# Minibinder design against a DUF2190 family protein

The target was a DUF2190 family protein from Paracoccaceae.

Target sequence: MERNTEWRNGQSVAVDLAAGAKTFLGTLVVLDAGYAKAGFADPAVVCVGIAKTTVDNTDGADGDVKVVAEKGTYKLDNATVGDAITRVDIGKPCFVLDATTVAKTDGGAARAQAGIVFAVDGNSVWVTI

Starting binder: NLPESVRKKLEKVGKVDPEFARKFIELFEQASPEMQKEVKEESEKALEKIDRQIEMQGFSEKEAVKMYHSSLIEFLIALAKDIAQ

Predicted structure:
Amino acid sequence: MERNTEWRNGQSVAVDLAAGAKTFLGTLVVLDAGYAKAGFADPAVVCVGIAKTTVDNTDGADGDVKVVAEKGTYKLDNATVGDAITRVDIGKPCFVLDATTVAKTDGGAARAQAGIVFAVDGNSVWVTI
Amino acid sequence: NLPESVRKKLEKVGKVDPEFARKFIELFEQASPEMQKEVKEESEKALEKIDRQIEMQGFSEKEAVKMYHSSLIEFLIALAKDIAQ
Repeated sequence: MERNTEWRNGQSVAVDLAAGAKTFLGTLVVLDAGYAKAGFADPAVVCVGIAKTTVDNTDGADGDVKVVAEKGTYKLDNATVGDAITRVDIGKPCFVLDATTVAKTDGGAARAQAGIVFAVDGNSVWVTI
Repeated sequence: NLPESVRKKLEKVGKVDPEFARKFIELFEQASPEMQKEVKEESEKALEKIDRQIEMQGFSEKEAVKMYHSSLIEFLIALAKDIAQ
């Protein structure tokens, strides 16, 4: 049956911060069991984009404040040694190492996907999230 | 040998994954002097950055151990590749 499905742009979303969490403008945001945290290495989190504001929930409960995360193509730091992203990785997934850094592999189920490698620029990686 | 700060993090990781910690030390000792130097320097920098993130952004000890573990994996990969050459 035909359906009138509501839609929206989908590039940005306001998400509830976890209790005790803080996110800095321009850094990776992940959802951990539905609450936002700064990007960190955990295979069970879901990367939702780059924080558009600095938001501090250090003294709050789950969901007391929100952060806006935005999808797009962003320049992030590269891993440095055994798991550094190179030109052969363009078009492939990359993985959240920390709030500013991506790595080539999931580290054997240690990391969540950040996005797709768009370009490599020395110690930096353009990632489409 | 590995910097004290790196050894402490490896010990914390070893409490949840002892085989990883043993393998890391084993491969480090077998690696070339050049790779040993690179791993010492880069792992210390990487783990210090993680410590700053934990302090500023409110991660638990359990989350911190996952972050240390993930960071150390890239150096384990480098060590394994060096030995295989």

All structures came from modelling, and their effects on binding were predicted, not measured.

## The interface around target Asp98 and Phe40

The first variant put methionine in place of binder Gln53, which lay against target Asp98. Predicted binding was reduced relative to the starting design. Methionine kept the contact, but a nonpolar side chain probably suited the carboxylate less than an amide did.

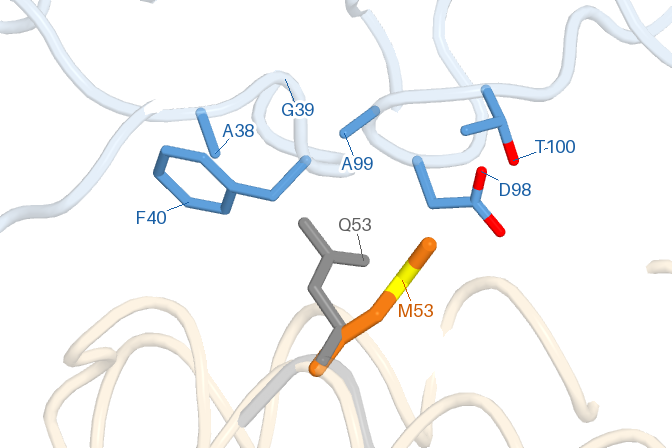
Methionine (orange) in place of Gln53 (gray), with target residues in blue, including Asp98 and Thr100. In every panel, a dashed line is a polar contact in that particular model; only those that persist from model to model count as bonds in the text.

Aspartate was tried in place of binder Met67, which rested on target Phe40. It came out far behind in the prediction, and the binder could not be placed reliably. Burying a charge against an aromatic ring was probably costly.

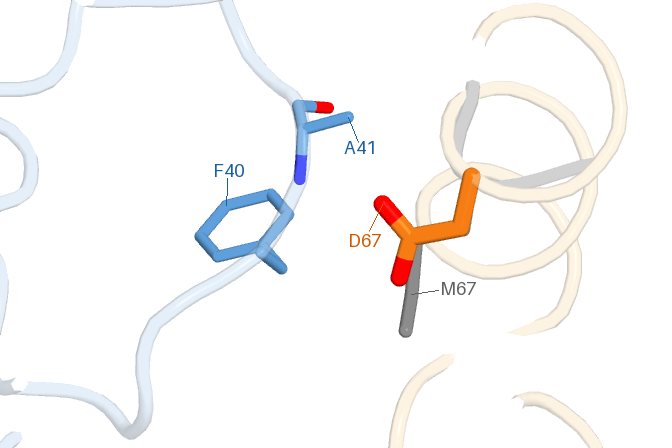
Aspartate in place of Met67, overlaid on the earlier pose beside target Phe40 and Ala41.

The next variant combined isoleucine in place of Gln53, beside target Asp98, with tryptophan in place of Gln57, a loop residue that touched target Phe24 and Ala38 and hydrogen-bonded to the target's Lys22 backbone. The pair was predicted to be strongly deleterious. No dependable complex emerged, and neither substitution could be singled out.

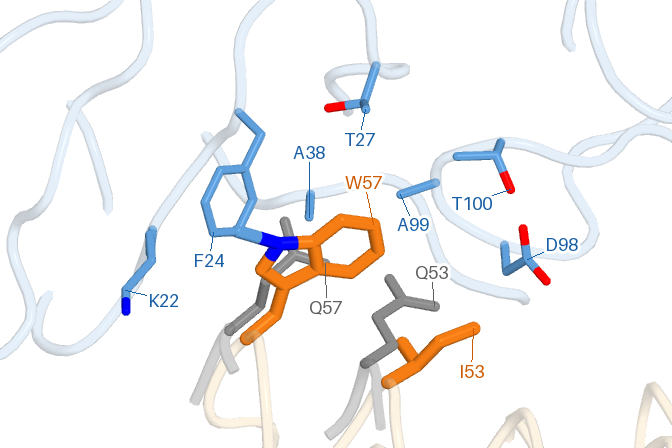
Isoleucine in place of Gln53 and tryptophan in place of Gln57, near target Phe24 and Asp98.

Glutamine in place of Gly58, which grazed target Gly20, came with leucine in place of Glu63, which formed a salt bridge with target Lys37 and sat by target Phe40 and Asp32. Predicted binding was greatly reduced, and the binder's position became uncertain. Losing the salt bridge or the glycine's backbone freedom may have contributed.

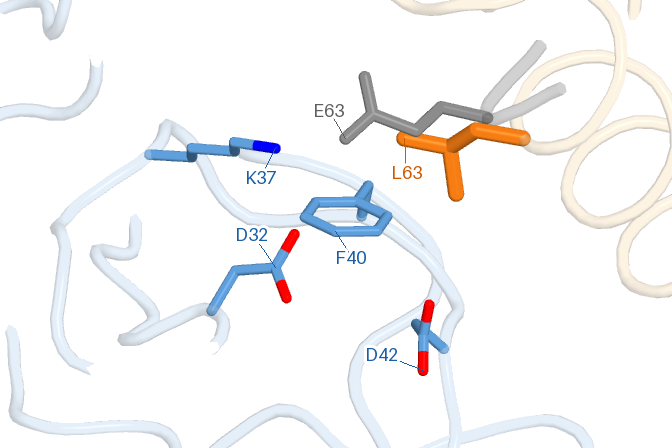
Leucine in place of Glu63, near target Asp32, Lys37 and Phe40.

## The target's Thr80–Asp83 loop and other contacts

Aspartate in place of Glu63, the partner of target Lys37, was paired with lysine in place of Glu74. Binder Glu74 had hydrogen-bonded to the target backbone at Thr80, Val81 and Gly82 and touched target Asp83. By the model, this variant was much less likely to bind. It had no well-defined placement, perhaps because of the shorter acid, the charge reversal or both.

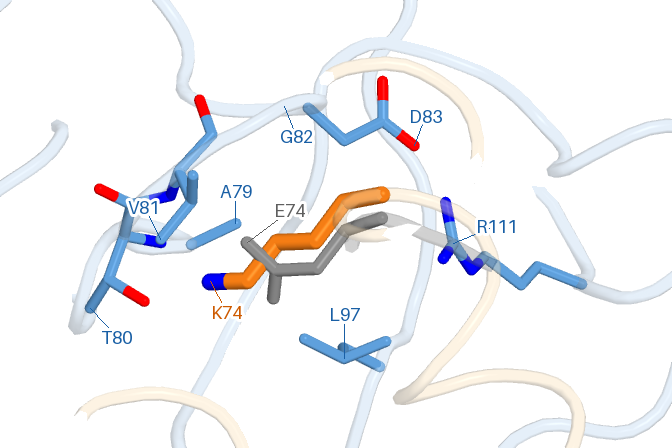
Lysine in place of Glu74, overlaid on the earlier pose near target Thr80, Asp83 and Arg111.

Aspartate in place of Glu74 shortened the side chain facing that target loop. Predicted binding was reduced. Aspartate gained a salt bridge to target Arg111 but lost the hydrogen bonds to the loop and sat near the like charge of target Asp83. Reach apparently mattered more than keeping an acid.

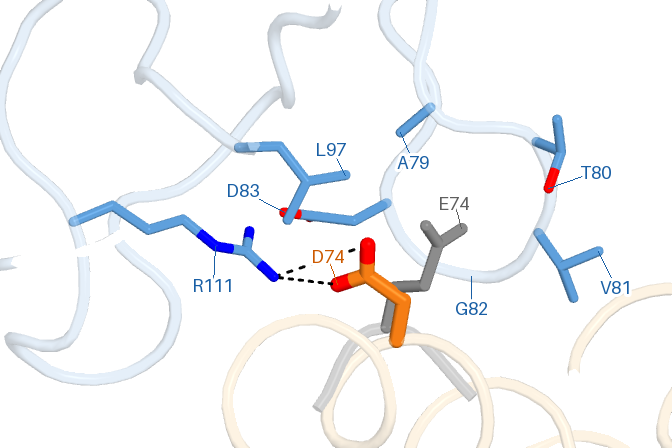
Aspartate in place of Glu74, near target Asp83 and Arg111.

Tryptophan in place of Gln57, beside target Lys22, Phe24 and Ala38, was next combined with methionine in place of Phe75, which touched target Val81. The prediction put this variant far behind. Methionine still met Val81, while tryptophan added contacts with target Thr27 and Ala99 but lacked glutamine's hydrogen bond. Its bulk may have suited the binder loop poorly, though the two effects were not separated.

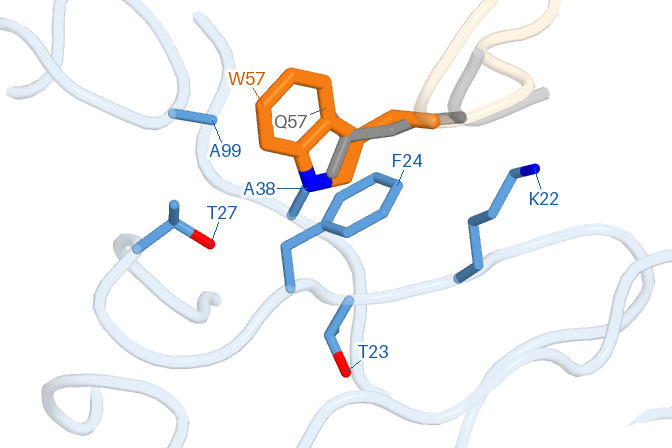
Tryptophan in place of Gln57, near target Phe24, Thr27, Ala38 and Ala99.

Histidine in place of Glu74 brought a ring to the target's Thr80–Asp83 loop. This was predicted to be strongly deleterious. Of the hydrogen bonds there, only that to the Thr80 backbone survived, and binder Ile77 and Ala78 lost touch with the loop. The rigid ring probably fitted less well than a slender, flexible chain.

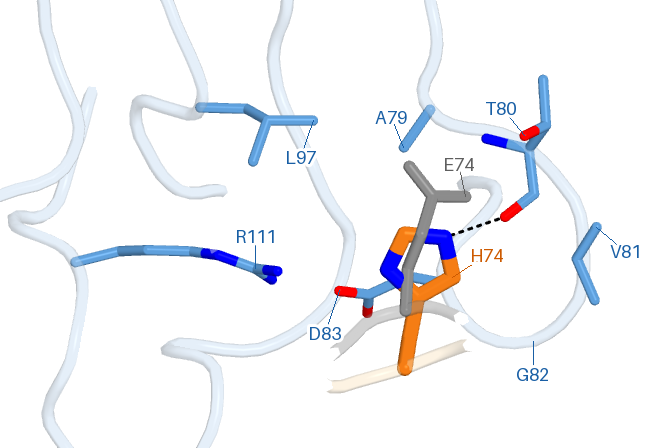
Histidine in place of Glu74, near target Thr80, Val81 and Asp83.

Alanine in place of Glu42, a neighbour of target Val81, came with proline in place of Lys49, which formed salt bridges to target Asp77 and Asp98 and hydrogen bonds to target Thr100 and Thr101. Predicted binding was sharply reduced, with no trustworthy arrangement of the complex. Proline removed the positive charge and probably distorted the helix, although alanine may also have contributed.

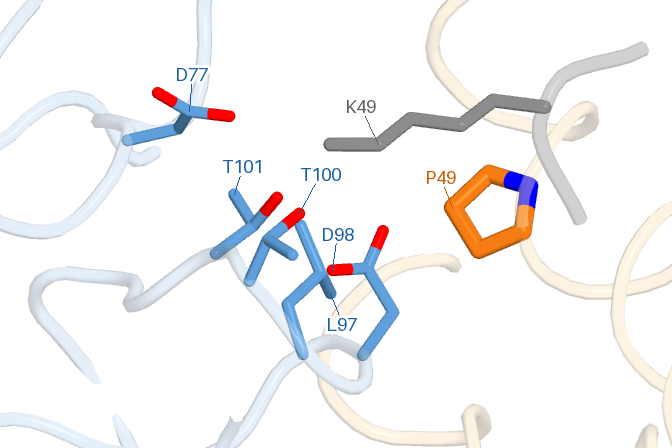
Proline in place of Lys49, overlaid on the earlier pose near target Asp77 and Asp98.

Glycine was tried in place of binder Ala78, whose methyl group touched target Val81. Predicted binding was improved, and this variant replaced the starting binder as the best design so far. Glycine only brushed target Val81 and Gly82, but binder Met35, Gln53 and Glu74 gained contacts with target Val81, Ala99 and Ala79, respectively. Removing the methyl may have let the binder settle closer.

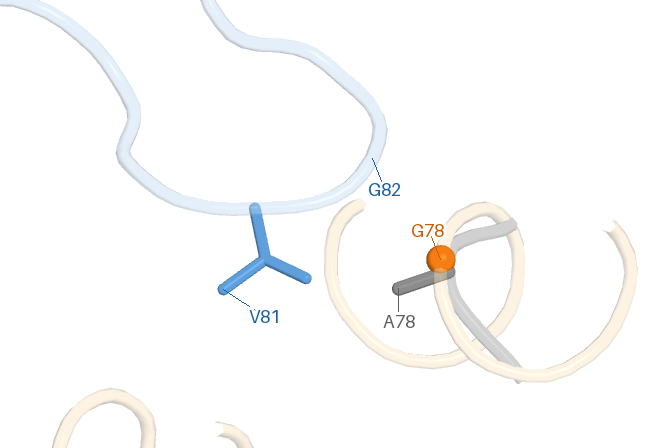
Glycine in place of Ala78, beside target Val81 and Gly82.

On that background, glutamine in place of Glu74 removed a charge from the contact with target Ala79–Asp83. The variant came out ahead in the prediction and was carried forward. Glutamine hydrogen-bonded to the side chain and backbone of target Thr80 and kept the backbone bond to target Gly82. It probably preserved glutamate's reach without repelling target Asp83.

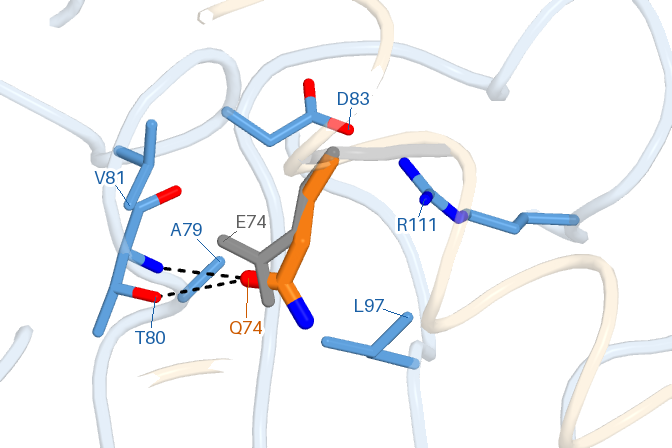
Glutamine in place of Glu74, near target Thr80 and Asp83.

Leucine in place of Ile77 changed the branching of a binder side chain lying over target Gly82. Predicted binding was essentially unchanged, and isoleucine stayed. Leucine made the same contact, suggesting that either shape could cover this stretch of backbone.

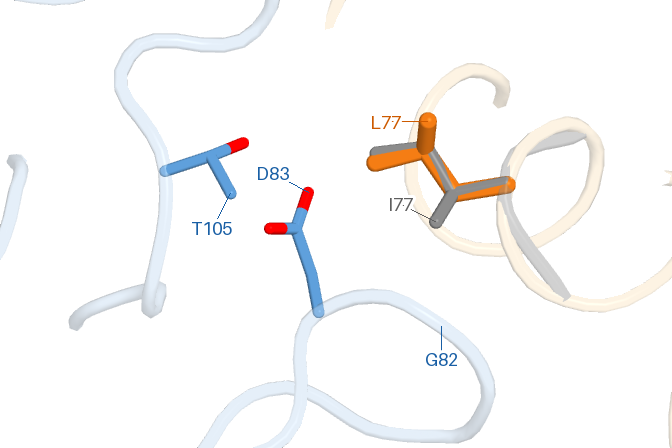
Leucine in place of Ile77, near target Gly82 and Thr105.

## The aromatic surface at target Phe24 and Phe40

Leucine was put in place of binder Met67, against target Phe40. By the model, the variant was less likely to bind than the best design so far. Leucine kept that contact and also reached target Asp98, so the contacts alone did not explain the loss.

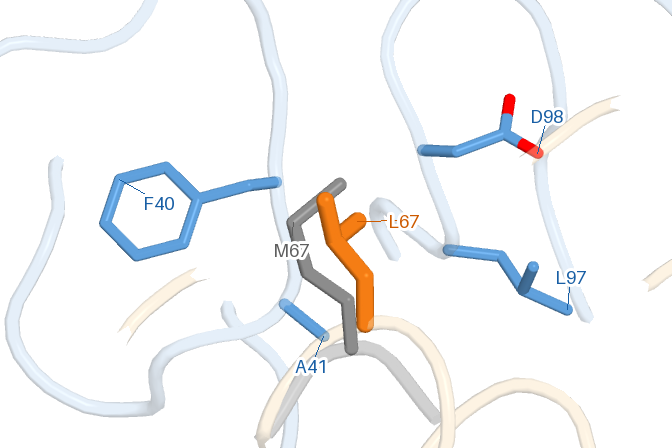
Leucine in place of Met67, near target Phe40 and Asp98.

Leucine in place of Met67, at target Phe40, was then combined with glycine in place of Gln57, which lay against target Phe24 and Ala38. The pair was predicted to be beneficial, and both substitutions were kept. Glycine made only glancing contact, but binder Ile50 now met target Asp98, and binder Gln53 and Met56 gained hydrogen bonds to target Thr100 and Lys22, respectively. Since leucine alone had fallen behind, glycine evidently made the difference, perhaps by letting the binder loop relax. Whether it needed leucine was untested.

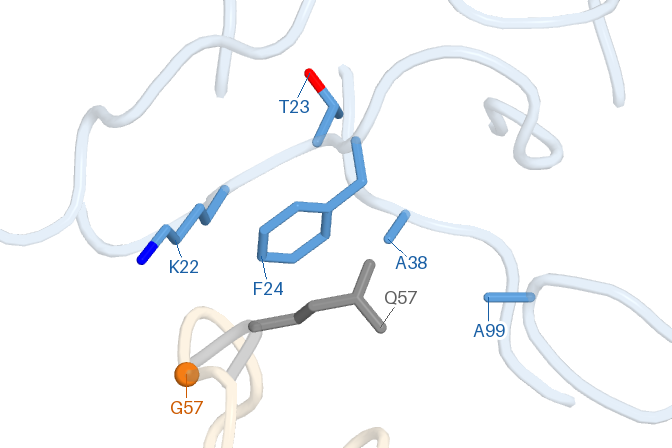
Glycine in place of Gln57, near target Lys22, Phe24 and Ala38.

## Contacts with target Val81, Gly82 and Arg111

Leucine was tried in place of binder Lys81, which hydrogen-bonded to the target's Gly82 backbone and lay near target Lys104. The substitution was predicted to be neutral and was not kept. Leucine made no lasting contact, so relief of charge repulsion may have offset the lost bond.

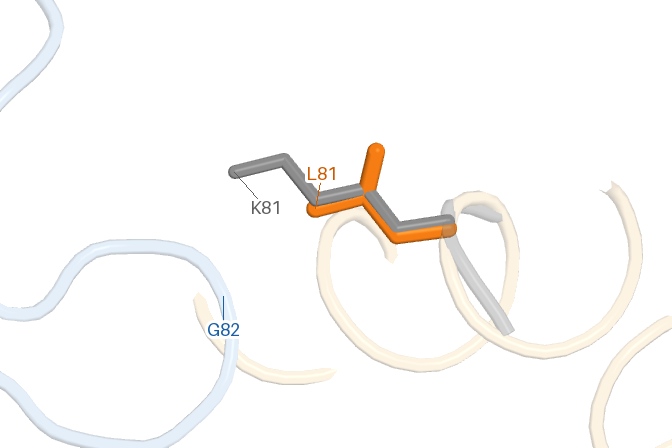
Leucine in place of Lys81, near target Gly82.

Isoleucine in place of binder Glu38 altered a contact with target Val81. The variant came out about level in the prediction, and glutamate stayed. Isoleucine scarcely reached the valine, suggesting that this contact contributed little.

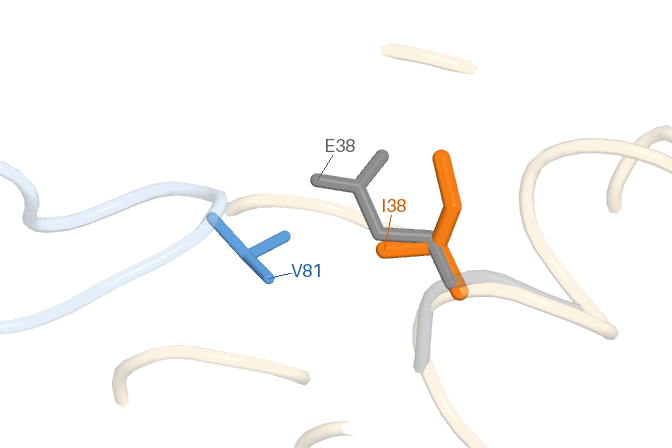
Isoleucine in place of Glu38, beside target Val81.

Isoleucine was also put in place of binder Ser70, which hydrogen-bonded to target Arg111 and the target's Leu97 backbone. Predicted binding was greatly reduced. Isoleucine touched target Ala41, Ala110 and Arg111, but of serine's hydrogen bonds only the backbone one to Arg111 remained, and binder Gln53 lost its hold on target Asp98. The site probably needed a small hydroxyl-bearing residue more than added nonpolar surface.

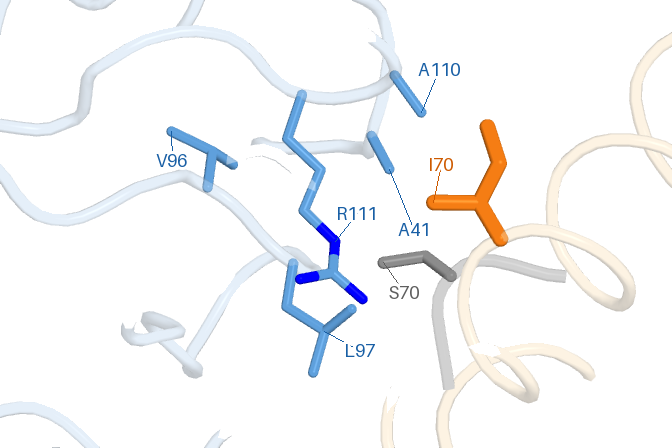
Isoleucine in place of Ser70, near target Ala41, Leu97 and Arg111.

## The whole interface

The best design overall carried glycine in place of Gln57, leucine in place of Met67, glutamine in place of Glu74 and glycine in place of Ala78. It came out far ahead of the starting binder in the prediction, with a confidently modelled interface.

Final binder: NLPESVRKKLEKVGKVDPEFARKFIELFEQASPEMQKEVKEESEKALEKIDRQIEMGGFSEKEAVKLYHSSLIQFLIGLAKDIAQ

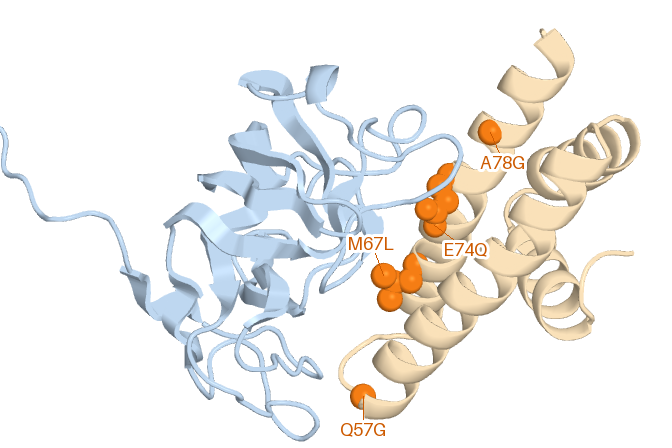
The final complex, with the target pale blue, the binder pale orange and the substituted side chains as orange spheres.

The predictions favored a binder that met the target's polar groups with side chains of suitable length. Binder Lys49 and Gln53 supplied a positive charge and an amide to the region of target Asp77, Asp98 and Thr100. Binder Ser70 offered a small hydroxyl between target Leu97 and Arg111, and binder Gln74 reached target Thr80 with a neutral amide. Nonpolar binder residues Met56, Phe59 and Leu67 covered target Phe24 and Phe40, flanked by salt bridges from binder Glu63 and Lys66 to target Lys37 and Asp42.

Glycine was favored at binder positions 57 and 78, and leucine at 67 only alongside Gly57, while positions 38, 77 and 81 tolerated the substitutions tried. The predictions argued against aspartate at 67, methionine at 53, a bulky nonpolar residue at 70, and a shorter or ring-shaped side chain at 74. Proline at 49, tryptophan at 57 and replacements for Glu63 also looked worth avoiding, although they were tested only alongside other substitutions.